The target is a PPC domain-containing protein from unclassified Elusimicrobiota.

Target sequence: MKYTVGNIGKAIVAKIENGDDLLLCLEKIARKENIKSGIFFVIGAIHKNKAVCGPIKAVIPAKPFWQSFPGPSEIVGIGTIFQQKNQPKIHLHSAIGRGKFTRVGCLRNKMEVFLIVEAVILEIKNVKAKRMFDKKFALSLLEVL

Starting binder: GDEEYEEILEELRKFEEVDKAMEKMMDEFFEEYEKNKGKMTDDEAEEEMEKFEEEMDELMEKQ

Predicted starting complex, target first:
């Protein structure tokens, strides 16, 4: 186990609007507000897309279990922001619900918002951590420095 | 209601074919990735993963 200690900094409340790219908007906010590290929560709705709903098997490198989902779907998500190559990297896991069907997955790449997503971002100051791609795992992993 | 539930269920079945296509692409990519990763730096491997993820996005956009 490795860990680092920091402090909570500023809080950001964001309205991410209909048609916006969810992850791109979070990244833009992090850059504009100079958020180096953070935790965030999202609630709202997105259009049809895909998510990584866990690894297919418990092996390394773990092949992602990509699953498509129809839209619009409700999301309830938690994510982190850490620097990778000196850029904010958004890492978001969410419950994704439509009707009686729910799945949990990692939301990646272009993710179009339907109606609205409300985001709350809390800055974490003075932590010694970043993301680095590790070819052995085929993943960008958190590194505690 | 039951009619709405059946419509959602049918949507999920339509996406099963997309899921099979993504699984095939992912299997082919990781087979080549394992063969070549010893010859790549972490940065080169990251670039290959990014290119692959863009192809996956393109597949989804066609649906």
């Amino acid at each position: 186990m490795k860990y680092t200690v920091g402090n909570i900094g500023k809080a950001i409340v964001a309205k991410i609007e209909n048609g916006d790219d969810l992850l791109l908007c979070l990244e833009k906010i992090a850059r504009k507000e100079n958020i180096k590290s953070g935790i965030f929560f999202v609630i709202g709705a997105i259009h049809k897309n895909k998510a990584v709903c866990g690894p297919i098997k418990a092996v390394i490198p773990a092949k992602p279990f990509w699953q498509s989902f129809p839209g619009p779907s409700e999301i309830v998500g938690i994510g982190t922001i850490f620097q990778q190559k000196n850029q904010p990297k958004i890492h978001l896991h969410s419950a994704i619900g439509r009707g009686k069907f729910t799945r949990v997955g990692c939301l990646r790449n272009k993710m179009e918002v339907f109606l609205i997503v409300e985001a709350v971002i809390l800055e974490i100051k003075n932590v010694k951590a970043k993301r680095m791609f590790d070819k052995k795992f085929a993943l960008s992993l958190l590194e505690v420095l | 209601g039951d009619e709405e539930y059946e419509e959602i269920l049918e949507e999920l079945r339509k996406f099963e074919e997309v899921d099979k296509a993504m699984e095939k692409m992912m299997d082919e990519f990781f087979e080549e990735y394992e063969k070549n990763k010893g010859k790549m730096t972490d940065d080169e491997a990251e670039e290959e993963m990014e290119k692959f993820e863009e192809e996956m996005d393109e597949l989804m956009e066609k649906q």

All structures and effects on binding here are computer predictions, not measurements.

What happens with Met26Val and Phe30Asp? Both original binder residues lie against the target's Lys63 and Pro64, and Phe30 also reaches Pro61 and Ala138. This mutant is expected to be a weaker binder than the starting design, which remains the reference. Val26 keeps both neighbours, but Asp30 meets only Lys63, suggesting that a small acid cannot cover this largely nonpolar patch.

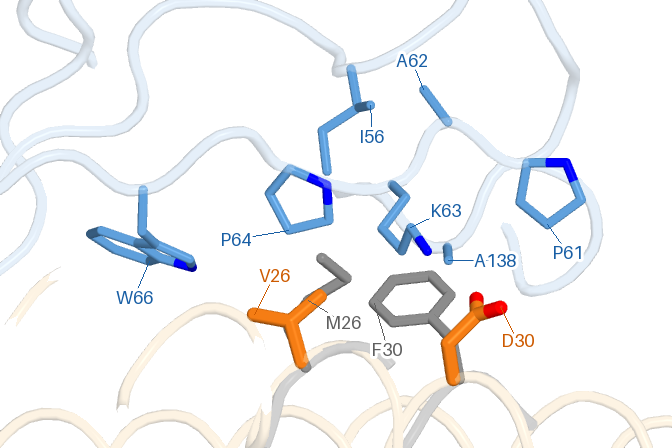
Met26Val and Phe30Asp near Pro61, Lys63, Pro64 and Ala138, with old side chains gray, new ones orange and target residues blue. In every panel, a dashed line is a polar contact in that particular model; the text goes by what most predictions agree on, which may be fewer bonds.

How do Phe15Leu and Glu61Asp fare? The binder's Phe15 touches target Lys48, Ser68, Phe69 and Pro70, while Glu61 has no lasting contact. Predicted binding is about the same, and the reference stays. Leu15 gives up Lys48 but keeps the rest, including a backbone hydrogen bond to Ser68, so a ring seems unnecessary here.

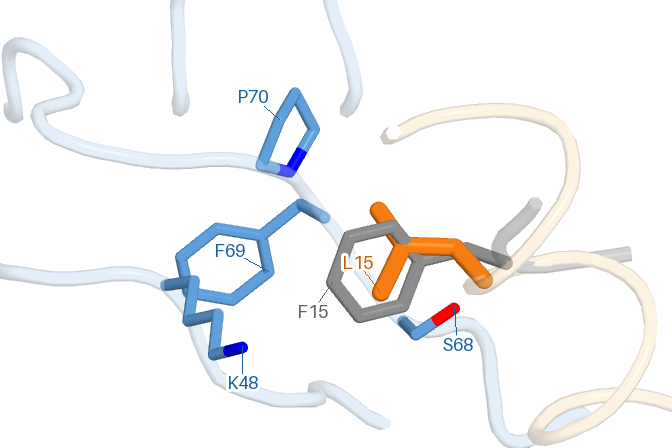
Phe15Leu beside target Lys48, Ser68, Phe69 and Pro70.

What about Leu9Phe with Glu46Val? Leu9 rests on target Phe101; Glu46 hydrogen-bonds to target Gln84, forms a salt bridge with Lys85 and touches Phe133. A weaker binder is expected. Phe9 finds no stable partner, Val46 keeps only Phe133, and binder Asp42 loses its hydrogen bond to the target's Lys135 backbone. Valine, branched close to the backbone, may suit this helix poorly, though either edit could be responsible.

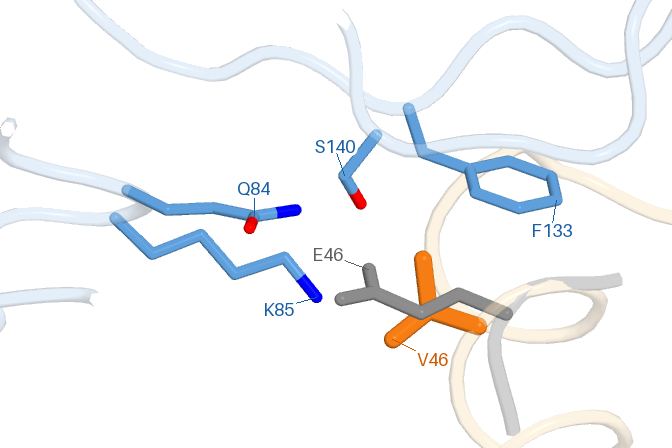
Glu46Val among target Gln84, Lys85 and Phe133.

What do Glu23Leu and Met60Phe do? Glu23 makes no sustained contact, while Met60, late in the second helix, meets target Lys48, Asn49, Lys50 and Ser68. The mutant is expected to be a stronger binder and becomes the reference. Leu23 grazes target Ile56, Phe60 sits on Asn49 and Lys50, and binder Ala45 and Met56 pick up target Lys135 and Lys50, respectively. The second helix may settle better, even as the first loses contacts near its start.

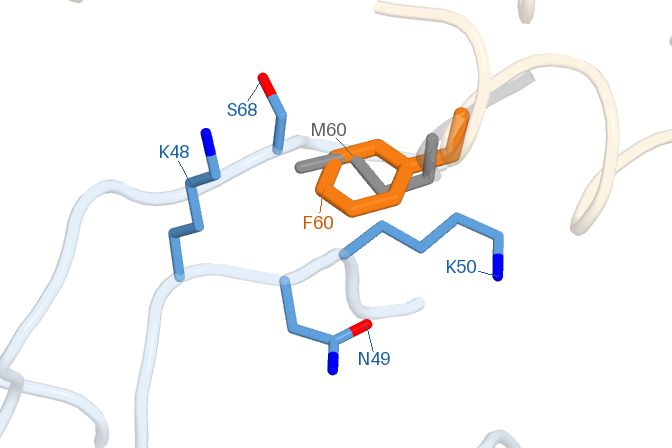
Met60Phe beside target Lys48, Asn49, Lys50 and Ser68.

Where do Ile8Asp and Glu46Ile lead? Ile8 only brushes target Arg98, and Glu46 engages target Gln84, Lys85 and Phe133. The prediction is weaker binding than the reference. Asp8 gains a salt bridge to Arg98, but Ile46 holds only Phe133, and binder Asp42 lets go of target Lys135. Isoleucine branches like valine and may disturb this region similarly.

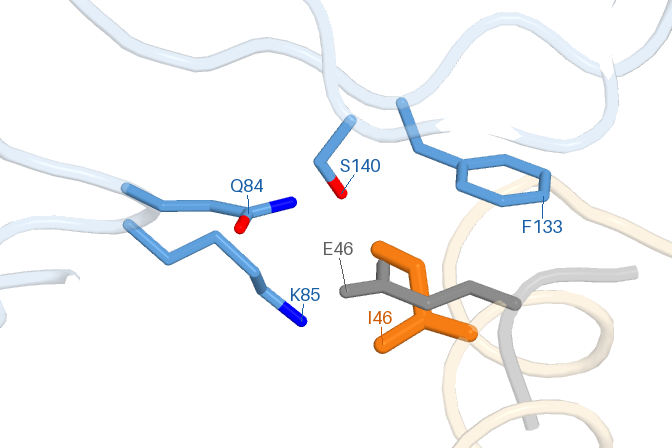
Glu46Ile among target Gln84, Lys85 and Phe133.

What if Glu46Val comes with Glu11Asp? Glu11 lightly touches target Lys48 and Pro70, while Glu46 has the same three partners. This too is expected to be a weaker binder. The shorter Asp11 has no regular contact, and Val46 retains just target Phe133. Binder Asp42 again loses its hydrogen bond, which casts suspicion on the edit at 46 without isolating it.

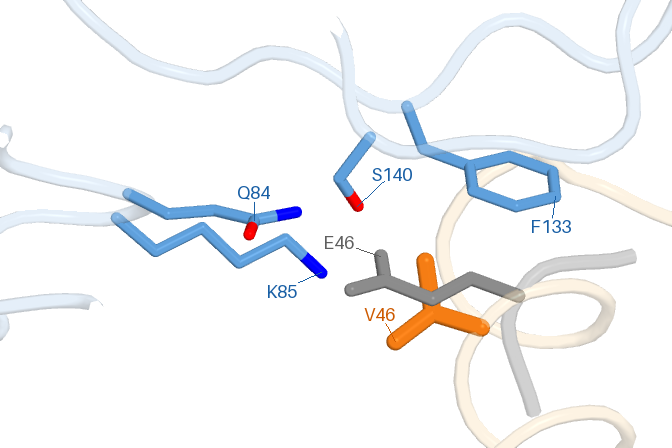
Glu46Val near target Gln84, Lys85, Phe133 and Ser140.

How does the design respond to Phe30Ser and Phe60Leu? Phe30 covers target Pro61, Lys63, Pro64 and Ala138, and Phe60 lies on target Asn49 and Lys50. Binding is expected to weaken. Leu60 keeps both partners, whereas Ser30 merely skims Lys63, so losing the broad ring at 30 is the likelier cause.

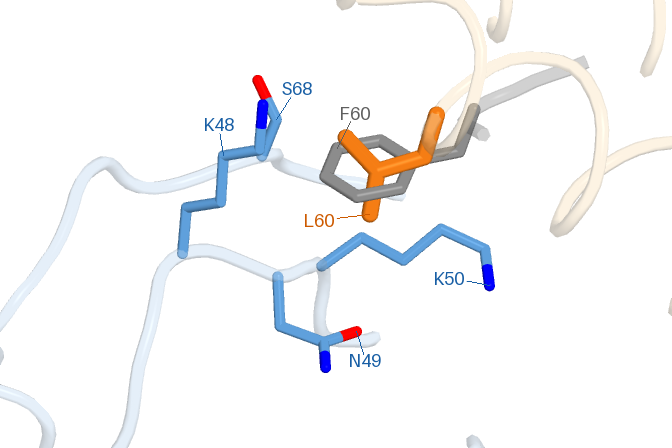
Phe60Leu beside target Lys48, Asn49, Lys50 and Ser68.

What comes of Met40Phe and Glu46Asn? Met40, in the loop between the helices, bonds through its backbone to target Lys135; Glu46 meets target Gln84, Lys85 and Phe133. The mutant is expected to bind about as well as the reference, which is kept. Phe40 preserves the backbone bond, and Asn46 touches only Phe133. Unless Phe40 compensates, the salt bridge at 46 appears dispensable, and the survival of binder Asp42's hydrogen bond may matter more.

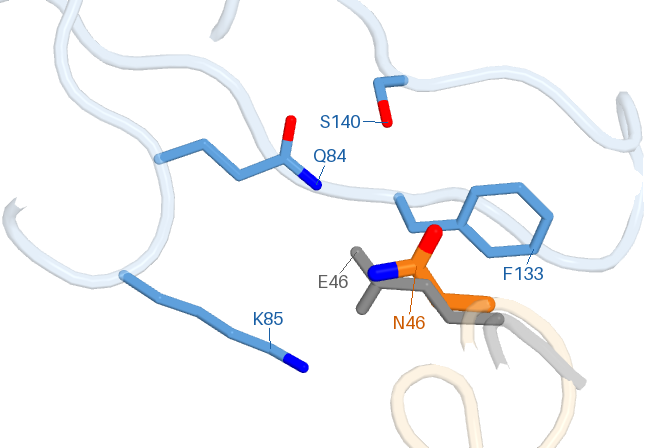
Glu46Asn among target Gln84, Lys85 and Phe133.

And Phe15Pro with Glu46Lys? Phe15 contacts target Lys48 and Ser68 through Pro70, while Glu46's partners include target Lys85. The pair is predicted to make a weaker binder. Pro15 hardly reaches Ser68, and Lys46 leans on target Gln84 and Phe133 without polar bonds. Proline may distort the first helix as well as removing packing, and lysine may be repelled by Lys85.

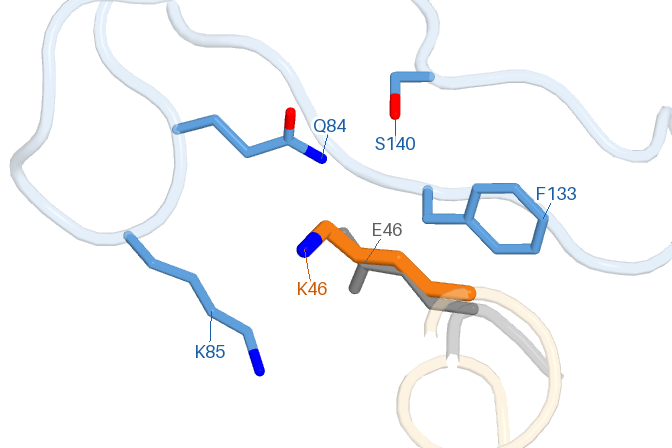
Glu46Lys among target Gln84, Lys85 and Phe133.

What follows from Phe15Leu and Met56Ile? Phe15 touches target Lys48 and Ser68 through Pro70, and Met56 rests against target Lys50 and Trp66. A stronger binder is expected, and both edits enter the reference. Leu15 covers Ser68 through Pro70 and makes a backbone hydrogen bond to Ser68. Ile56 keeps both partners, while binder Glu53, Asp57 and Phe60 add packing nearby, although binder Asp27 loses its salt bridge to target Lys63. Phe15Leu made little difference earlier, hinting at a role for Ile56, but that was in another background.

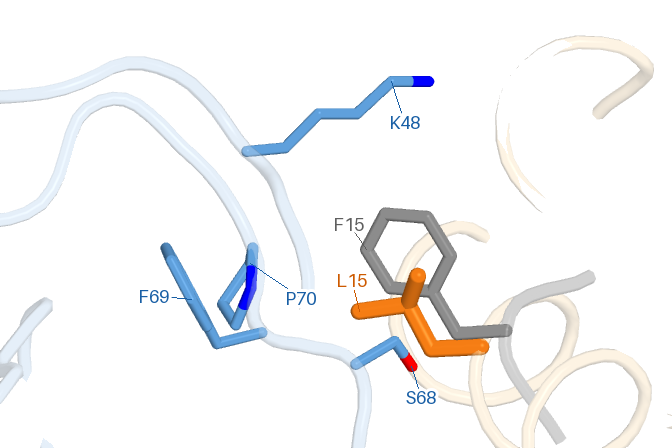
Phe15Leu beside target Lys48, Ser68, Phe69 and Pro70.

What is the effect of Asp27Glu and Glu53Phe? Asp27 now has no stable partner; Glu53 touches target Trp66 and forms a salt bridge with Arg108. Expected binding is essentially unchanged, so the reference stands. Glu27 stays unengaged, and Phe53 lies against Trp66 and Arg108, perhaps trading charge attraction for packing of similar value.

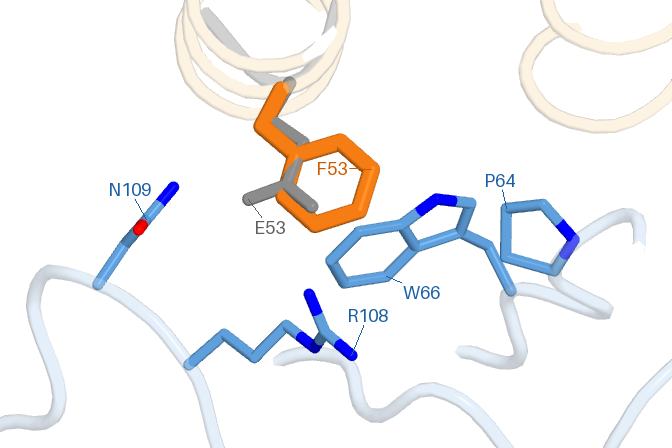
Glu53Phe near target Pro64, Trp66, Arg108 and Asn109.

How about Lys37Ile and Phe60His? Lys37 bonds through its backbone to target Lys135, and Phe60 spans target Lys48, Asn49, Lys50 and Ser68. The mutant is predicted to be a comparable binder and is not carried forward. Ile37 adds packing against Lys135, while His60 touches Asn49 and Lys50 and hydrogen-bonds to Ser68 and the Asn49 backbone. Binder Leu15 loses its own bond to Ser68, so gains and losses may cancel.

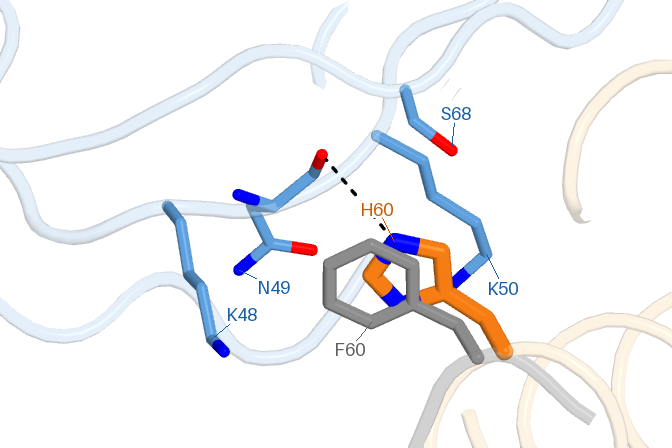
Phe60His beside target Lys48, Asn49, Lys50 and Ser68.

What happens with Tyr33Met and Ala45Met? Tyr33 hydrogen-bonds to the target's Lys135 backbone and touches Ala138, and Ala45 sits against that same lysine. This mutant is expected to bind more weakly. Met45 adds target Phe133, but Met33 loses the hydrogen bond and scarcely meets Ala138, while binder Phe30 parts from target Pro61 and Ala138. Tyrosine may anchor this stretch, or the larger residue at 45 may push it away.

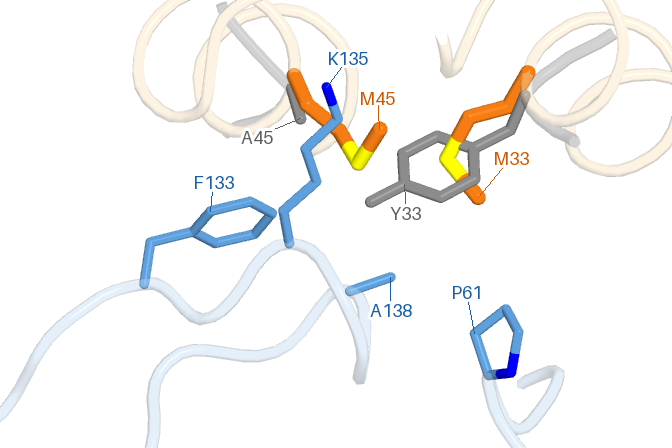
Tyr33Met and Ala45Met near target Pro61, Phe133, Lys135 and Ala138.

What do Asp27Glu and Lys37Ile do together? Asp27 lacks a lasting contact, and Lys37 has its backbone bond to target Lys135. The result is expected to be a stronger binder and becomes the reference. Glu27 remains free, Ile37 keeps the bond and adds side-chain contact with Lys135, and binder Phe52 gains target Pro64. Replacing a positive charge with a nonpolar group beside a lysine plausibly helps, though neither edit brought a gain in its earlier pairing.

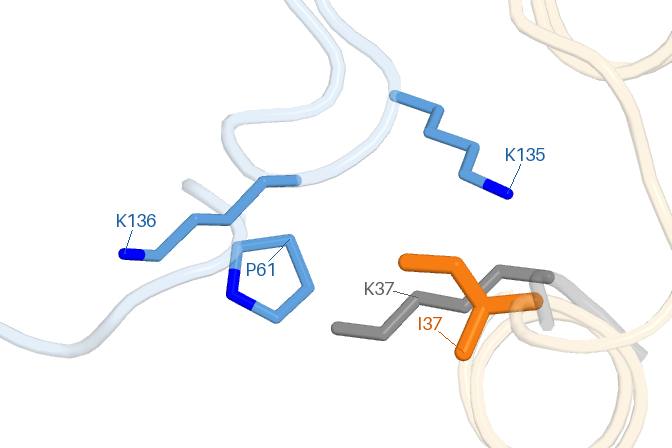
Lys37Ile near target Pro61, Lys135 and Lys136.

How do Asp19Tyr and Met49Gln fare? Asp19 touches target Gln67 and hydrogen-bonds to both the backbone and side chain of Ser68; Met49 rests on target Phe133. A much weaker binder is expected. Tyr19 lies against target Phe65 and Gln67 with neither hydrogen bond, while Gln49 still meets Phe133. The lost bonds to Ser68 are the likeliest explanation, although added polarity at 49 may contribute.

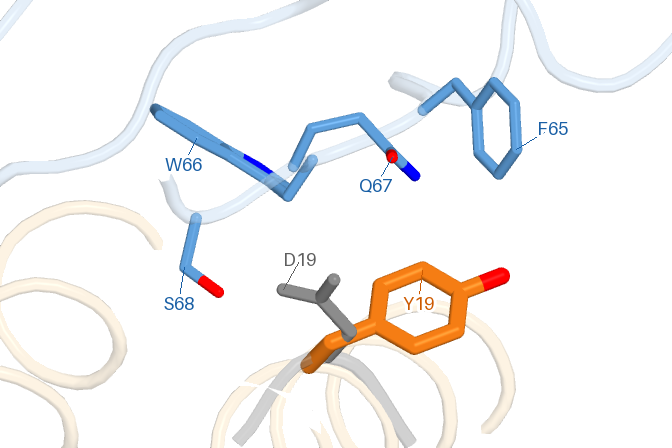
Asp19Tyr beside target Phe65, Trp66, Gln67 and Ser68.

What about Glu34Asp with Ala45Arg? Glu34 touches target Pro61 and forms a salt bridge with Lys63, and Ala45 abuts target Lys135. Predicted binding falls far below the reference. Asp34 keeps only the salt bridge, Arg45 contacts target Phe133 and Lys135, and binder Met26 and Phe30 both lose packing. The similar loss at Phe30 alongside Ala45Met suggests that bulk at 45 displaces the first helix, and a positive charge near Lys135 may add to the cost.

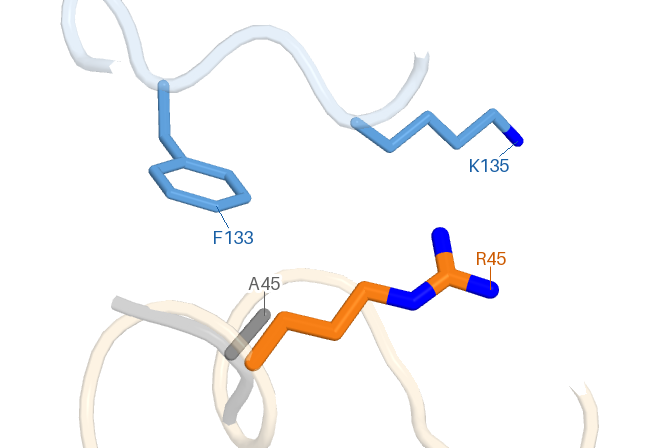
Ala45Arg beside target Phe133 and Lys135.

Which design comes out best overall? It carries Phe15Leu, Glu23Leu, Asp27Glu, Lys37Ile, Met56Ile and Met60Phe, and is expected to be a far stronger binder than the starting design, with a confidently predicted interface.

Final binder: GDEEYEEILEELRKLEEVDKAMLKMMEEFFEEYEKNIGKMTDDEAEEEMEKFEEEIDELFEKQ

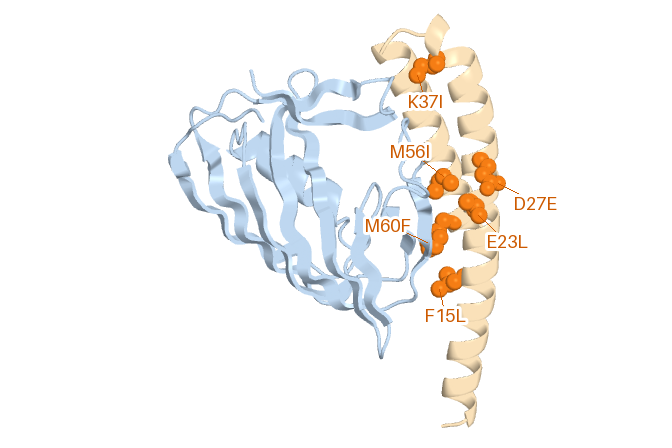
The final complex, with the target pale blue, the binder pale orange and side chains that differ from the start as orange spheres.

What does this target want from a binder? Since the edits come in pairs, lessons about single positions are inferences. On the binder's first helix, the predictions favor leucine or phenylalanine at 15 against target Ser68 through Pro70, and aspartate at 19 to hydrogen-bond with Ser68. They also favor a large nonpolar ring at 30 over target Pro61, Pro64 and Ala138, with tyrosine at 33 and isoleucine at 37 holding target Lys135.

On the second helix, they favor a small residue at 45, glutamate or asparagine at 46, isoleucine at 56 against target Lys50 and Trp66, and a ring at 60 over target Asn49 and Lys50. They argue against proline at 15, a bulky replacement for Asp19, small polar residues at 30, loss of Tyr33, large side chains at 45, and valine, isoleucine or lysine at 46.